# Editing a minibinder against a bacterial DUF1579 domain-containing protein

Target, the DUF1579 protein: MTVGMNPALATLDRAVGIWTVTGSHPYLPGRTLRGRVAFDRIEGGAFVRMHSTMDDPEIPEGVAIFGTDDADNACTMLYFDVRGVARKYDVVLHADGFTWSRDAPQFAQRFRVTISKDGHTMEGEGTMKKDGPTWEPDLRLSYVRASK

Starting minibinder, 73 residues: MRLTNEEKFEKALEKYGEEEIDKVFDELENNPKSSKAAGRVVEAYKNFKKGKKVSDGDYFSMVKVVVLYLGQQ

Computed backbone of the complex, before any changes:
């Protein structure tokens, strides 16, 4: 039994493990995107790390670290990829999953992960907002738990 | 100073060349499984090529298309 050192991240324990991922994007019609994503507790359970390895370039290989800001107890994700991109996302933990998001002056992005009741699948749905109030489809991912 | 999405697209044109980017948007336009979102970004690229005004959101989308198709370089 693994006891988390940061209980604010407890919902993410349901995501811990290794996942085979398939996905799609509206700008890549007809293409199936493939990869792997691993979640694990690190630094004695203080953080959760998400490591992504994708076959296609639209989701670069990268690492993200979920934690909390001790100034306001907000959950955050720090994201880094092989392009040298670094981002800070806001995180909301839900009863059935989690969402990360970021806003910029000209756009907003969200990615909602829903974890199945039995814990063997997850579904990720990305959306973006550009020139008005309407959210458009972005990346979609389906996760299937891999052994070990 | 941050780059605008227009400036990012101009840097993509410098990096990859207009011919390669034309091929990307031609491929996207001619895909029989194309989406409404793909159609809108193709329209934005056509407006760019004609010298018509392109919104910052459309520049964002055009940059995203270029990165998705060419961005491993």
């Amino acid at each position: 039994m693994t006891v988390g050192m940061n209980p604010a991240l407890a919902t993410l324990d349901r995501a811990v493990g290794i996942w085979t991922v398939t996905g799609s994007h509206p700008y890549l019609p007809g293409r199936t995107l493939r990869g792997r994503v691993a979640f694990d507790r690190i630094e004695g359970g203080a953080f959760v790390r998400m490591h992504s390895t994708m076959d296609d370039p639209e989701i670069p290989e990268g690492v993200a670290i979920f934690g909390t800001d001790d100034a306001d107890n907000a959950c955050t994700m720090l994201y880094f990829d092989v392009r040298g991109v670094a981002r800070k996302y806001d995180v909301v933990l839900h009863a059935d999953g989690f969402t990360w998001s970021r806003d910029a002056p000209q756009f907003a992005q969200r990615f909602r992960v829903t974890i199945s009741k039995d814990g063997h699948t997850m579904e990720g749905e990305g959306t973006m907002k550009k020139d008005g109030p309407t959210w458009e489809p972005d990346l979609r991912l389906s996760y299937v738990r891999a052994s070990k | 100073m941050r780059l605008t999405n227009e400036e990012k697209f101009e840097k993509a044109l410098e990096k990859y060349g207009e011919e390669e980017i034309d091929k990307v948007f031609d491929e996207l336009e001619n895909n029989p499984k194309s989406s409404k979102a793909a159609g809108r970004v193709v329209e934005a690229y056509k407006n760019f090529k004609k010298g018509k005004k392109v919104s910052d959101g459309d520049y964002f989308s055009m940059v995203k298309v270029v990165v998705l198709y060419l961005g491993q370089q």

The site comprised the target's H25–G30 and P57–I59 loops and a patch including F107, K130, D131 and D138. The binder met it mainly with helix 4 and the loop following helix 2.

All structures were predicted, and every effect came from comparing modelled interfaces, with nothing measured. Each variant was compared with the parent, the best design up to then. Edited positions always belong to the binder.

## 1. Positions 56 and 61

The edits, both in helix 4, were D to M at position 56, which lay against target Q106, and S to F at 61, which hydrogen-bonded to target Y27 and K130. The predicted effect was strongly negative, and the model found no reliable placement. Phenylalanine cannot make serine's hydrogen bonds and may have been too bulky.

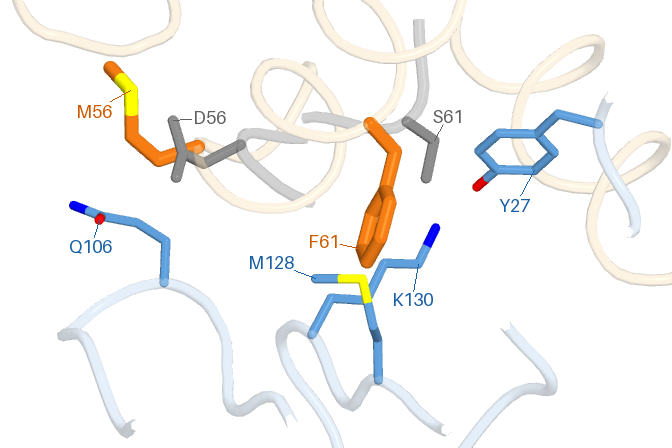
Edits at 56 (D to M) and 61 (S to F) near target Y27, Q106 and K130, with old side chains gray, new ones orange and target residues blue. Only one of the repeated predictions is pictured each time, with dashes for its possible hydrogen bonds; the text goes by what most predictions agree on, which may be fewer bonds.

## 2. Positions 57 and 58

G to K at position 57 replaced a glycine whose backbone bonded to target D131; D to N at 58 removed a negative charge near that aspartate. A much weaker binder was expected. The lysine rested on target K130 and D131, but the backbone bond vanished, as did binder S55's bond to D131. Losing these probably outweighed any relief from repulsion.

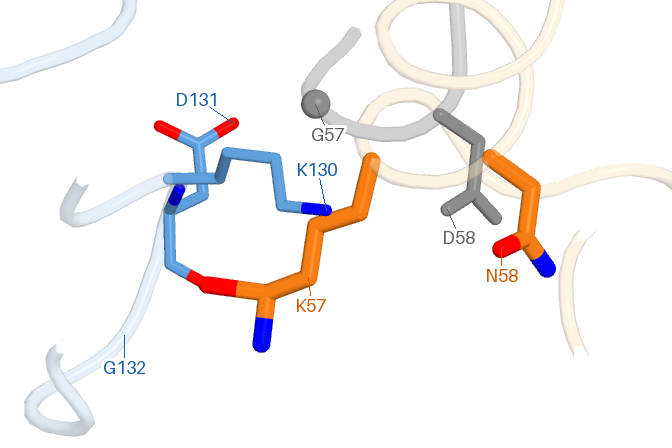
G to K at 57 and D to N at 58, beside target K130 and D131.

## 3. Positions 34 and 41

This variant combined S to D at loop position 34, which grazed target P29, with V to S at 41, where helix 3 leaned on target Y27. It was computed to be highly unfavorable, with no dependable docking. Serine may have left the tyrosine ring without a nonpolar partner.

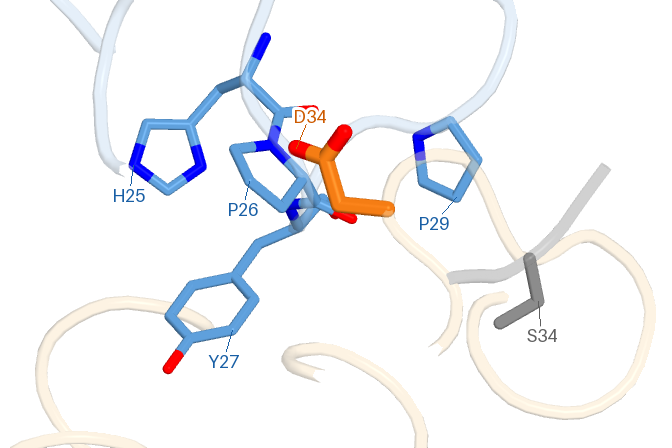
S to D at 34, overlaid on the parent's pose near target P26 and P29.

## 4. Positions 34 and 67

Two peripheral residues changed: S to W at position 34, at the edge of target P29, and V to W at 67, just reaching target R83. The predicted effect was negative. Binder W67 spread over target E58, P60 and R83, but binder F60 left target K130 and binder L68 left target H25. The added bulk perhaps displaced helix 4.

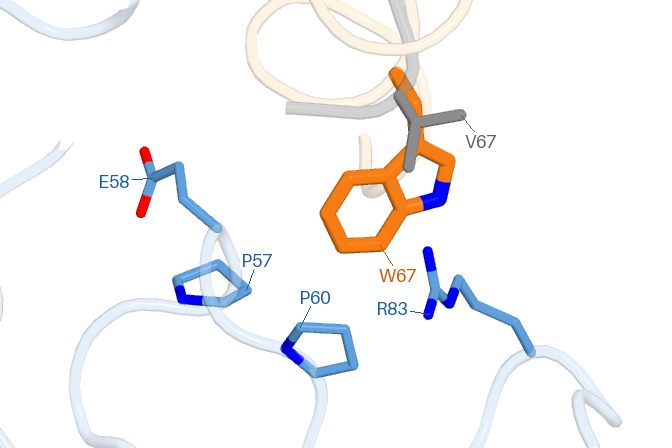
V to W at 67, with target E58, P60 and R83.

## 5. Positions 2 and 35

R to L at position 2, which brushed target P105, accompanied S to W at 35, which hydrogen-bonded to target P26's backbone. The variant was expected to be a far weaker binder. The leucine made no lasting contact, while the tryptophan lay on target P26 and P137 without the bond, suggesting that this loop needed its hydroxyl.

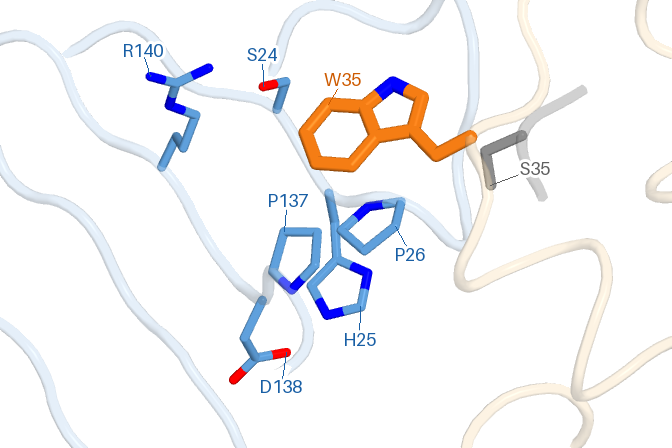
S to W at 35, with target P26 and P137.

## 6. Positions 38 and 40

Helix 3 received A to F at position 38, just within reach of target P26 and Y27, and R to W at 40, which skimmed target E136. The pair was computed to be very unfavorable, and the complex's arrangement became uncertain. There may have been no room for one or both rings.

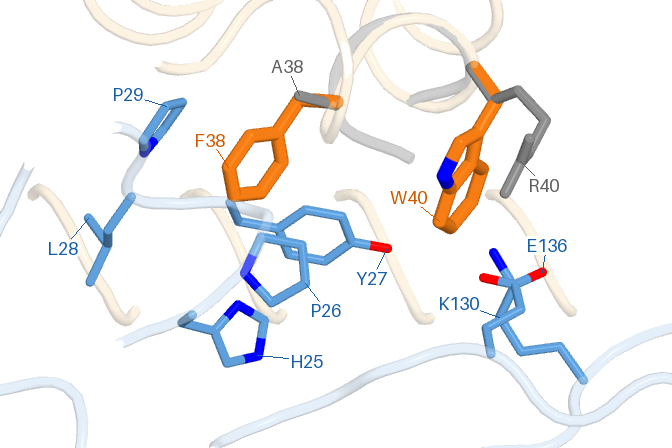
A to F at 38 and R to W at 40, overlaid on the parent's pose near target P26, Y27 and E136.

## 7. Positions 56 and 68

D to K at position 56, next to target Q106, came with L to Q at 68, which nestled against target H25, Y27, L28 and E58. A weaker binder was expected. The lysine hardly reached the target, and the glutamine kept only target Y27 and L28. A polar amide probably suited this largely nonpolar patch poorly.

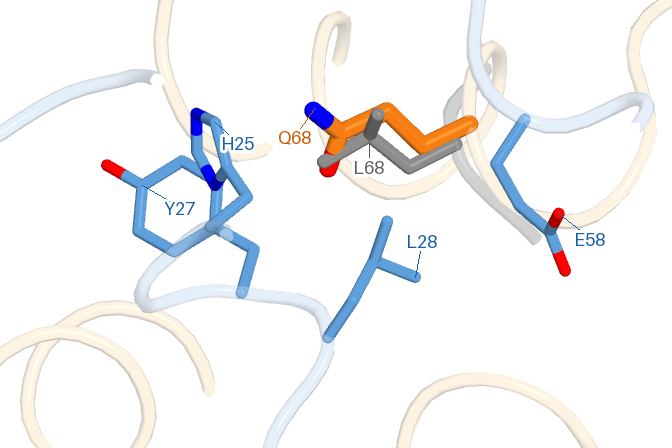
L to Q at 68, with target H25, Y27 and L28.

## 8. Positions 64 and 69

K to I at position 64 replaced a salt-bridge partner of target D138, and Y to V at 69 replaced a residue bonded to target Y27's backbone. The predicted effect was negative. The isoleucine still touched target H25 and Y27, and the valine met target L28 and R31, but both polar links were gone, a likely cost.

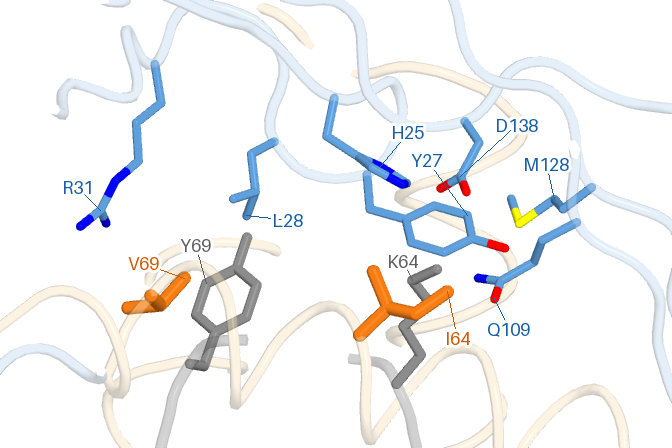
K to I at 64 and Y to V at 69, with target Y27, L28 and D138.

## 9. Positions 35 and 72

The edits were S to T at position 35, bonded to target P26's backbone, and Q to S at 72, resting on target P57. They were computed to be favorable, and this variant became the parent. The serine still met P57, while the threonine kept the bond and also touched target P29. Its extra methyl may have helped, though neither edit was tested alone.

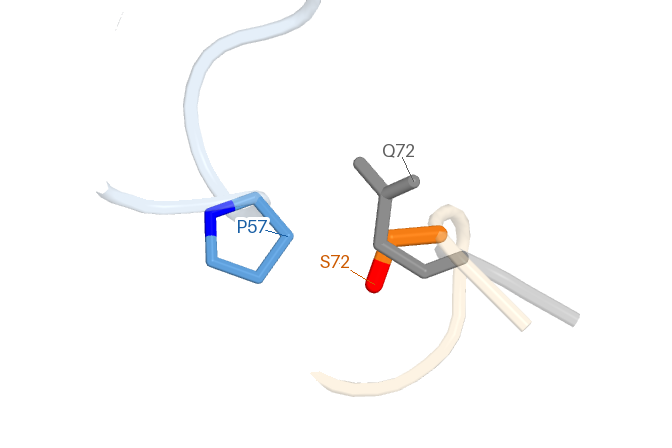
Q to S at 72, beside target P57.

## 10. Positions 60 and 69

F to L at position 60, which contacted target F107 and K130, was paired with Y to H at 69, bonded to target Y27's backbone. The variant was expected to be a stronger binder, and both edits were carried forward. The leucine retained only F107, and the histidine preserved the bond and contact with target L28. The contacts did not explain the gain.

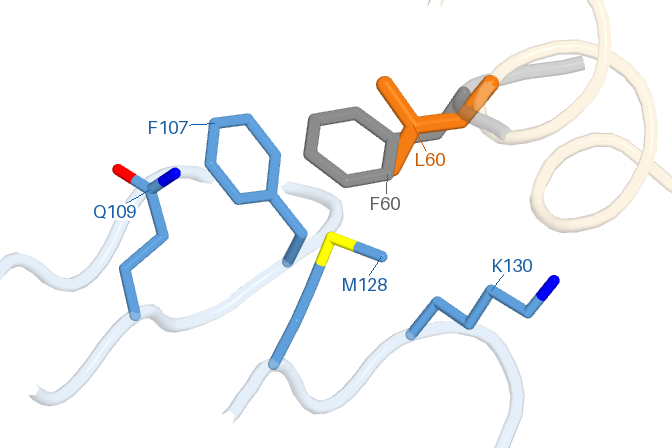
F to L at 60, with target F107 and K130.

## 11. Positions 31 and 58

N to A at loop position 31 changed a residue bonded to target P29's backbone; D to F at 58 changed one now salt-bridged to target K130. The predicted effect was strongly negative. Both replacements touched the target, but those links disappeared, along with binder G57's bond to target D131. Nonpolar contact apparently could not compensate.

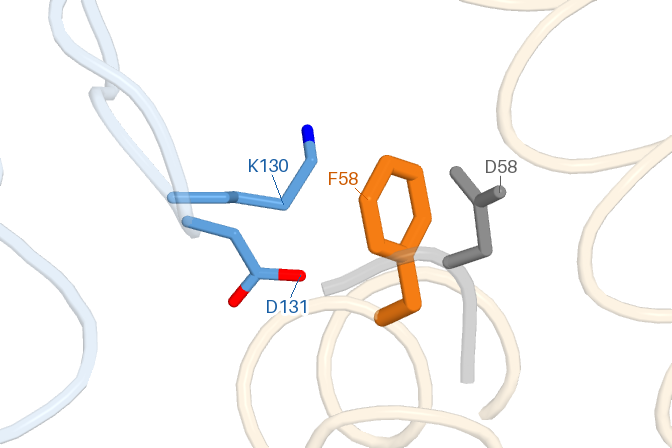
D to F at 58, with target K130 and D131.

## 12. Positions 2 and 5

Near the N-terminus, the edits were R to S at position 2, then lying on target P105, and N to Y at 5, which grazed target Q106. The predicted effect was about neutral, so the parent stayed. The serine lost contact while the tyrosine settled on target Q106 and F107, possibly an even trade.

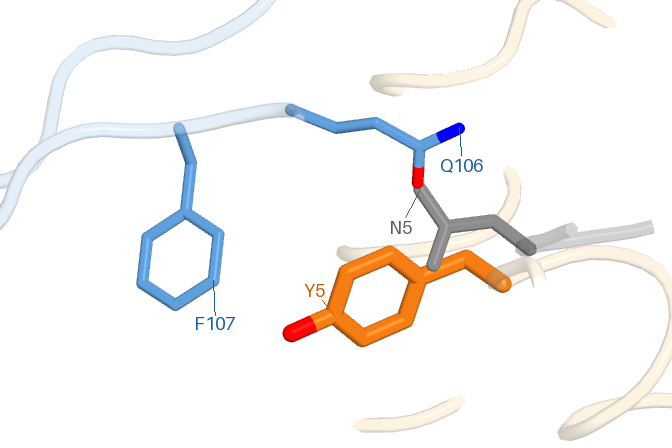
N to Y at 5, with target Q106 and F107.

## 13. Positions 33 and 64

K to E at loop position 33, against target G30, joined K to L at 64, the partner of target D138. This was computed to be unfavorable. The glutamate kept its contact and the leucine touched target Y27 and M128, but the salt bridges to target D138 and K130 were lost. As in variant 8, position 64 seemed to need its charge.

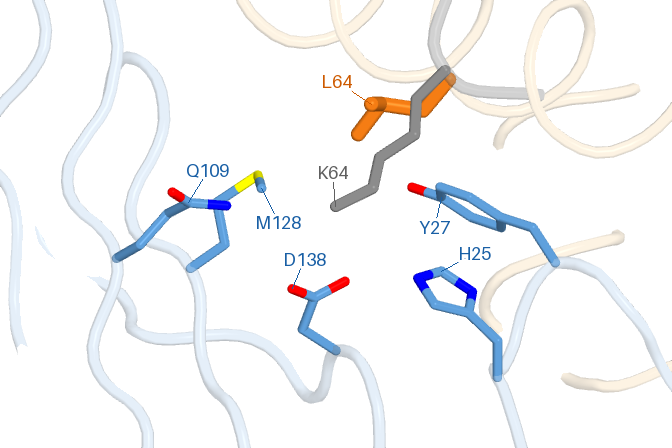
K to L at 64, with target Y27, M128 and D138.

## 14. Positions 55 and 68

S to Q at loop position 55, hydrogen-bonded to target D131, came with L to V at 68, which covered target H25, Y27 and L28. A much weaker binder was expected. The glutamine lost the bond, the valine reached only L28, and binder D58's salt bridge broke. One replacement was plausibly too long, the other too short.

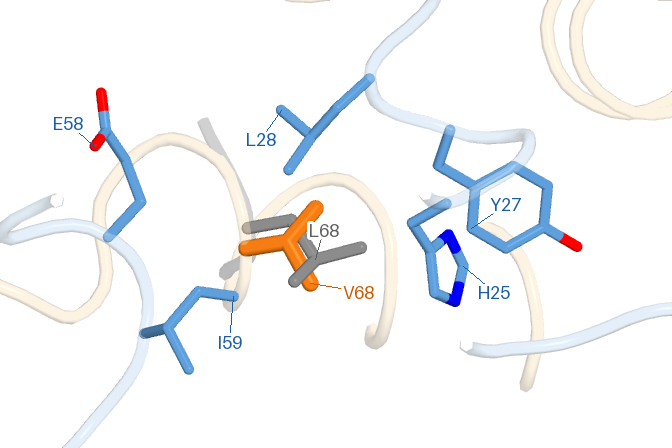
L to V at 68, with target H25, Y27 and L28.

## 15. Positions 37 and 68

The edits were A to E at position 37, where helix 3 skimmed target P26 and Y27, and L to M at 68, on target H25, Y27 and L28. The predicted effect was positive, making this the new parent. The methionine held all three contacts, and the glutamate extended across target P26, E136 and P137. That added surface may have helped, although the edits were not separated.

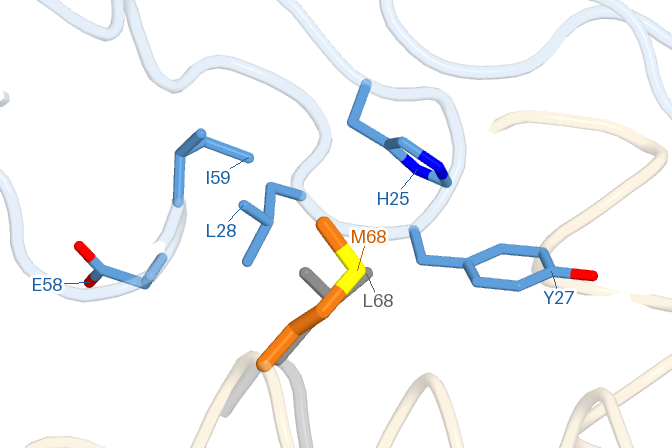
L to M at 68, with target H25, Y27 and L28.

## 16. Positions 28 and 69

This variant carried L to M at position 28, where helix 2 met target P29, and H to M at 69, bonded to target Y27's backbone. It was computed to be unfavorable. Binder M28 shifted to target Y27, while binder M69 lost the bond and only brushed the target. Position 69 probably needed a hydrogen-bonding ring.

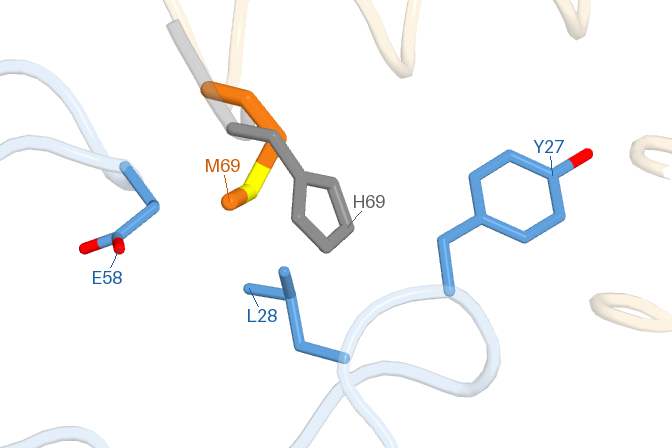
H to M at 69, with target Y27 and L28.

## 17. Positions 38 and 55

A to V at position 38, fringing target P26 and Y27, accompanied S to E at 55, bonded to target D131. The variant was expected to be a weaker binder. The valine met target Y27 and P29, but the glutamate put a like charge beside D131, and binder N31's hydrogen bond and binder D58's salt bridge disappeared. Repulsion and crowding may both have contributed.

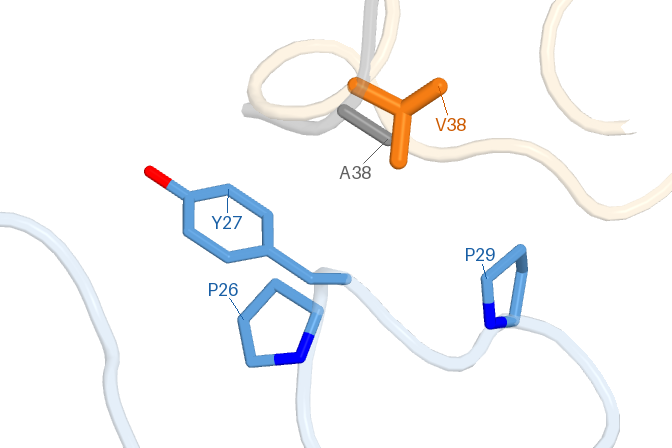
A to V at 38, with target P26, Y27 and P29.

## The resulting design

Variant 15 was the best overall: MRLTNEEKFEKALEKYGEEEIDKVFDELENNPKSTKEAGRVVEAYKNFKKGKKVSDGDYLSMVKVVVMHLGSQ

It carried T35, E37, L60, M68, H69 and S72, had a confidently modelled interface, and was expected to be a much stronger binder than the start.

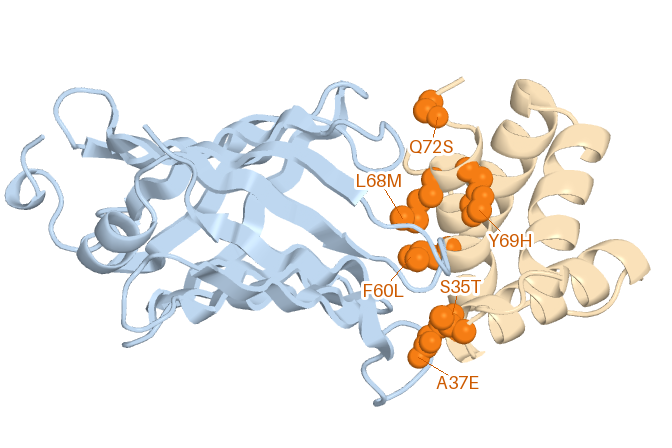
The final complex, with the target pale blue, the binder pale orange and side chains differing from the start as orange spheres.

## What this target wants

Because edits came in pairs, preferences at single positions remain inferences. Around the target's H25–P29 loop, the predictions favored nonpolar cover from binder V41, V65 and a leucine or methionine at 68. They also favored hydrogen bonds to that loop's backbone from binder N31, a small hydroxyl residue at 35 and histidine or tyrosine at 69.

Across the site, the favored designs kept binder S55 and G57 bonded to target D131, binder S61 bonded to target Y27 and K130, and salt bridges from binder D58 and K64 to target K130 and D138. Leucine at 60 sufficed against target F107, and glutamate at 37 widened the contact.

The predictions argued against trading these polar links for nonpolar contact, placing an acid at 55, making 68 short or polar, and adding bulk at 35, 38 or 61.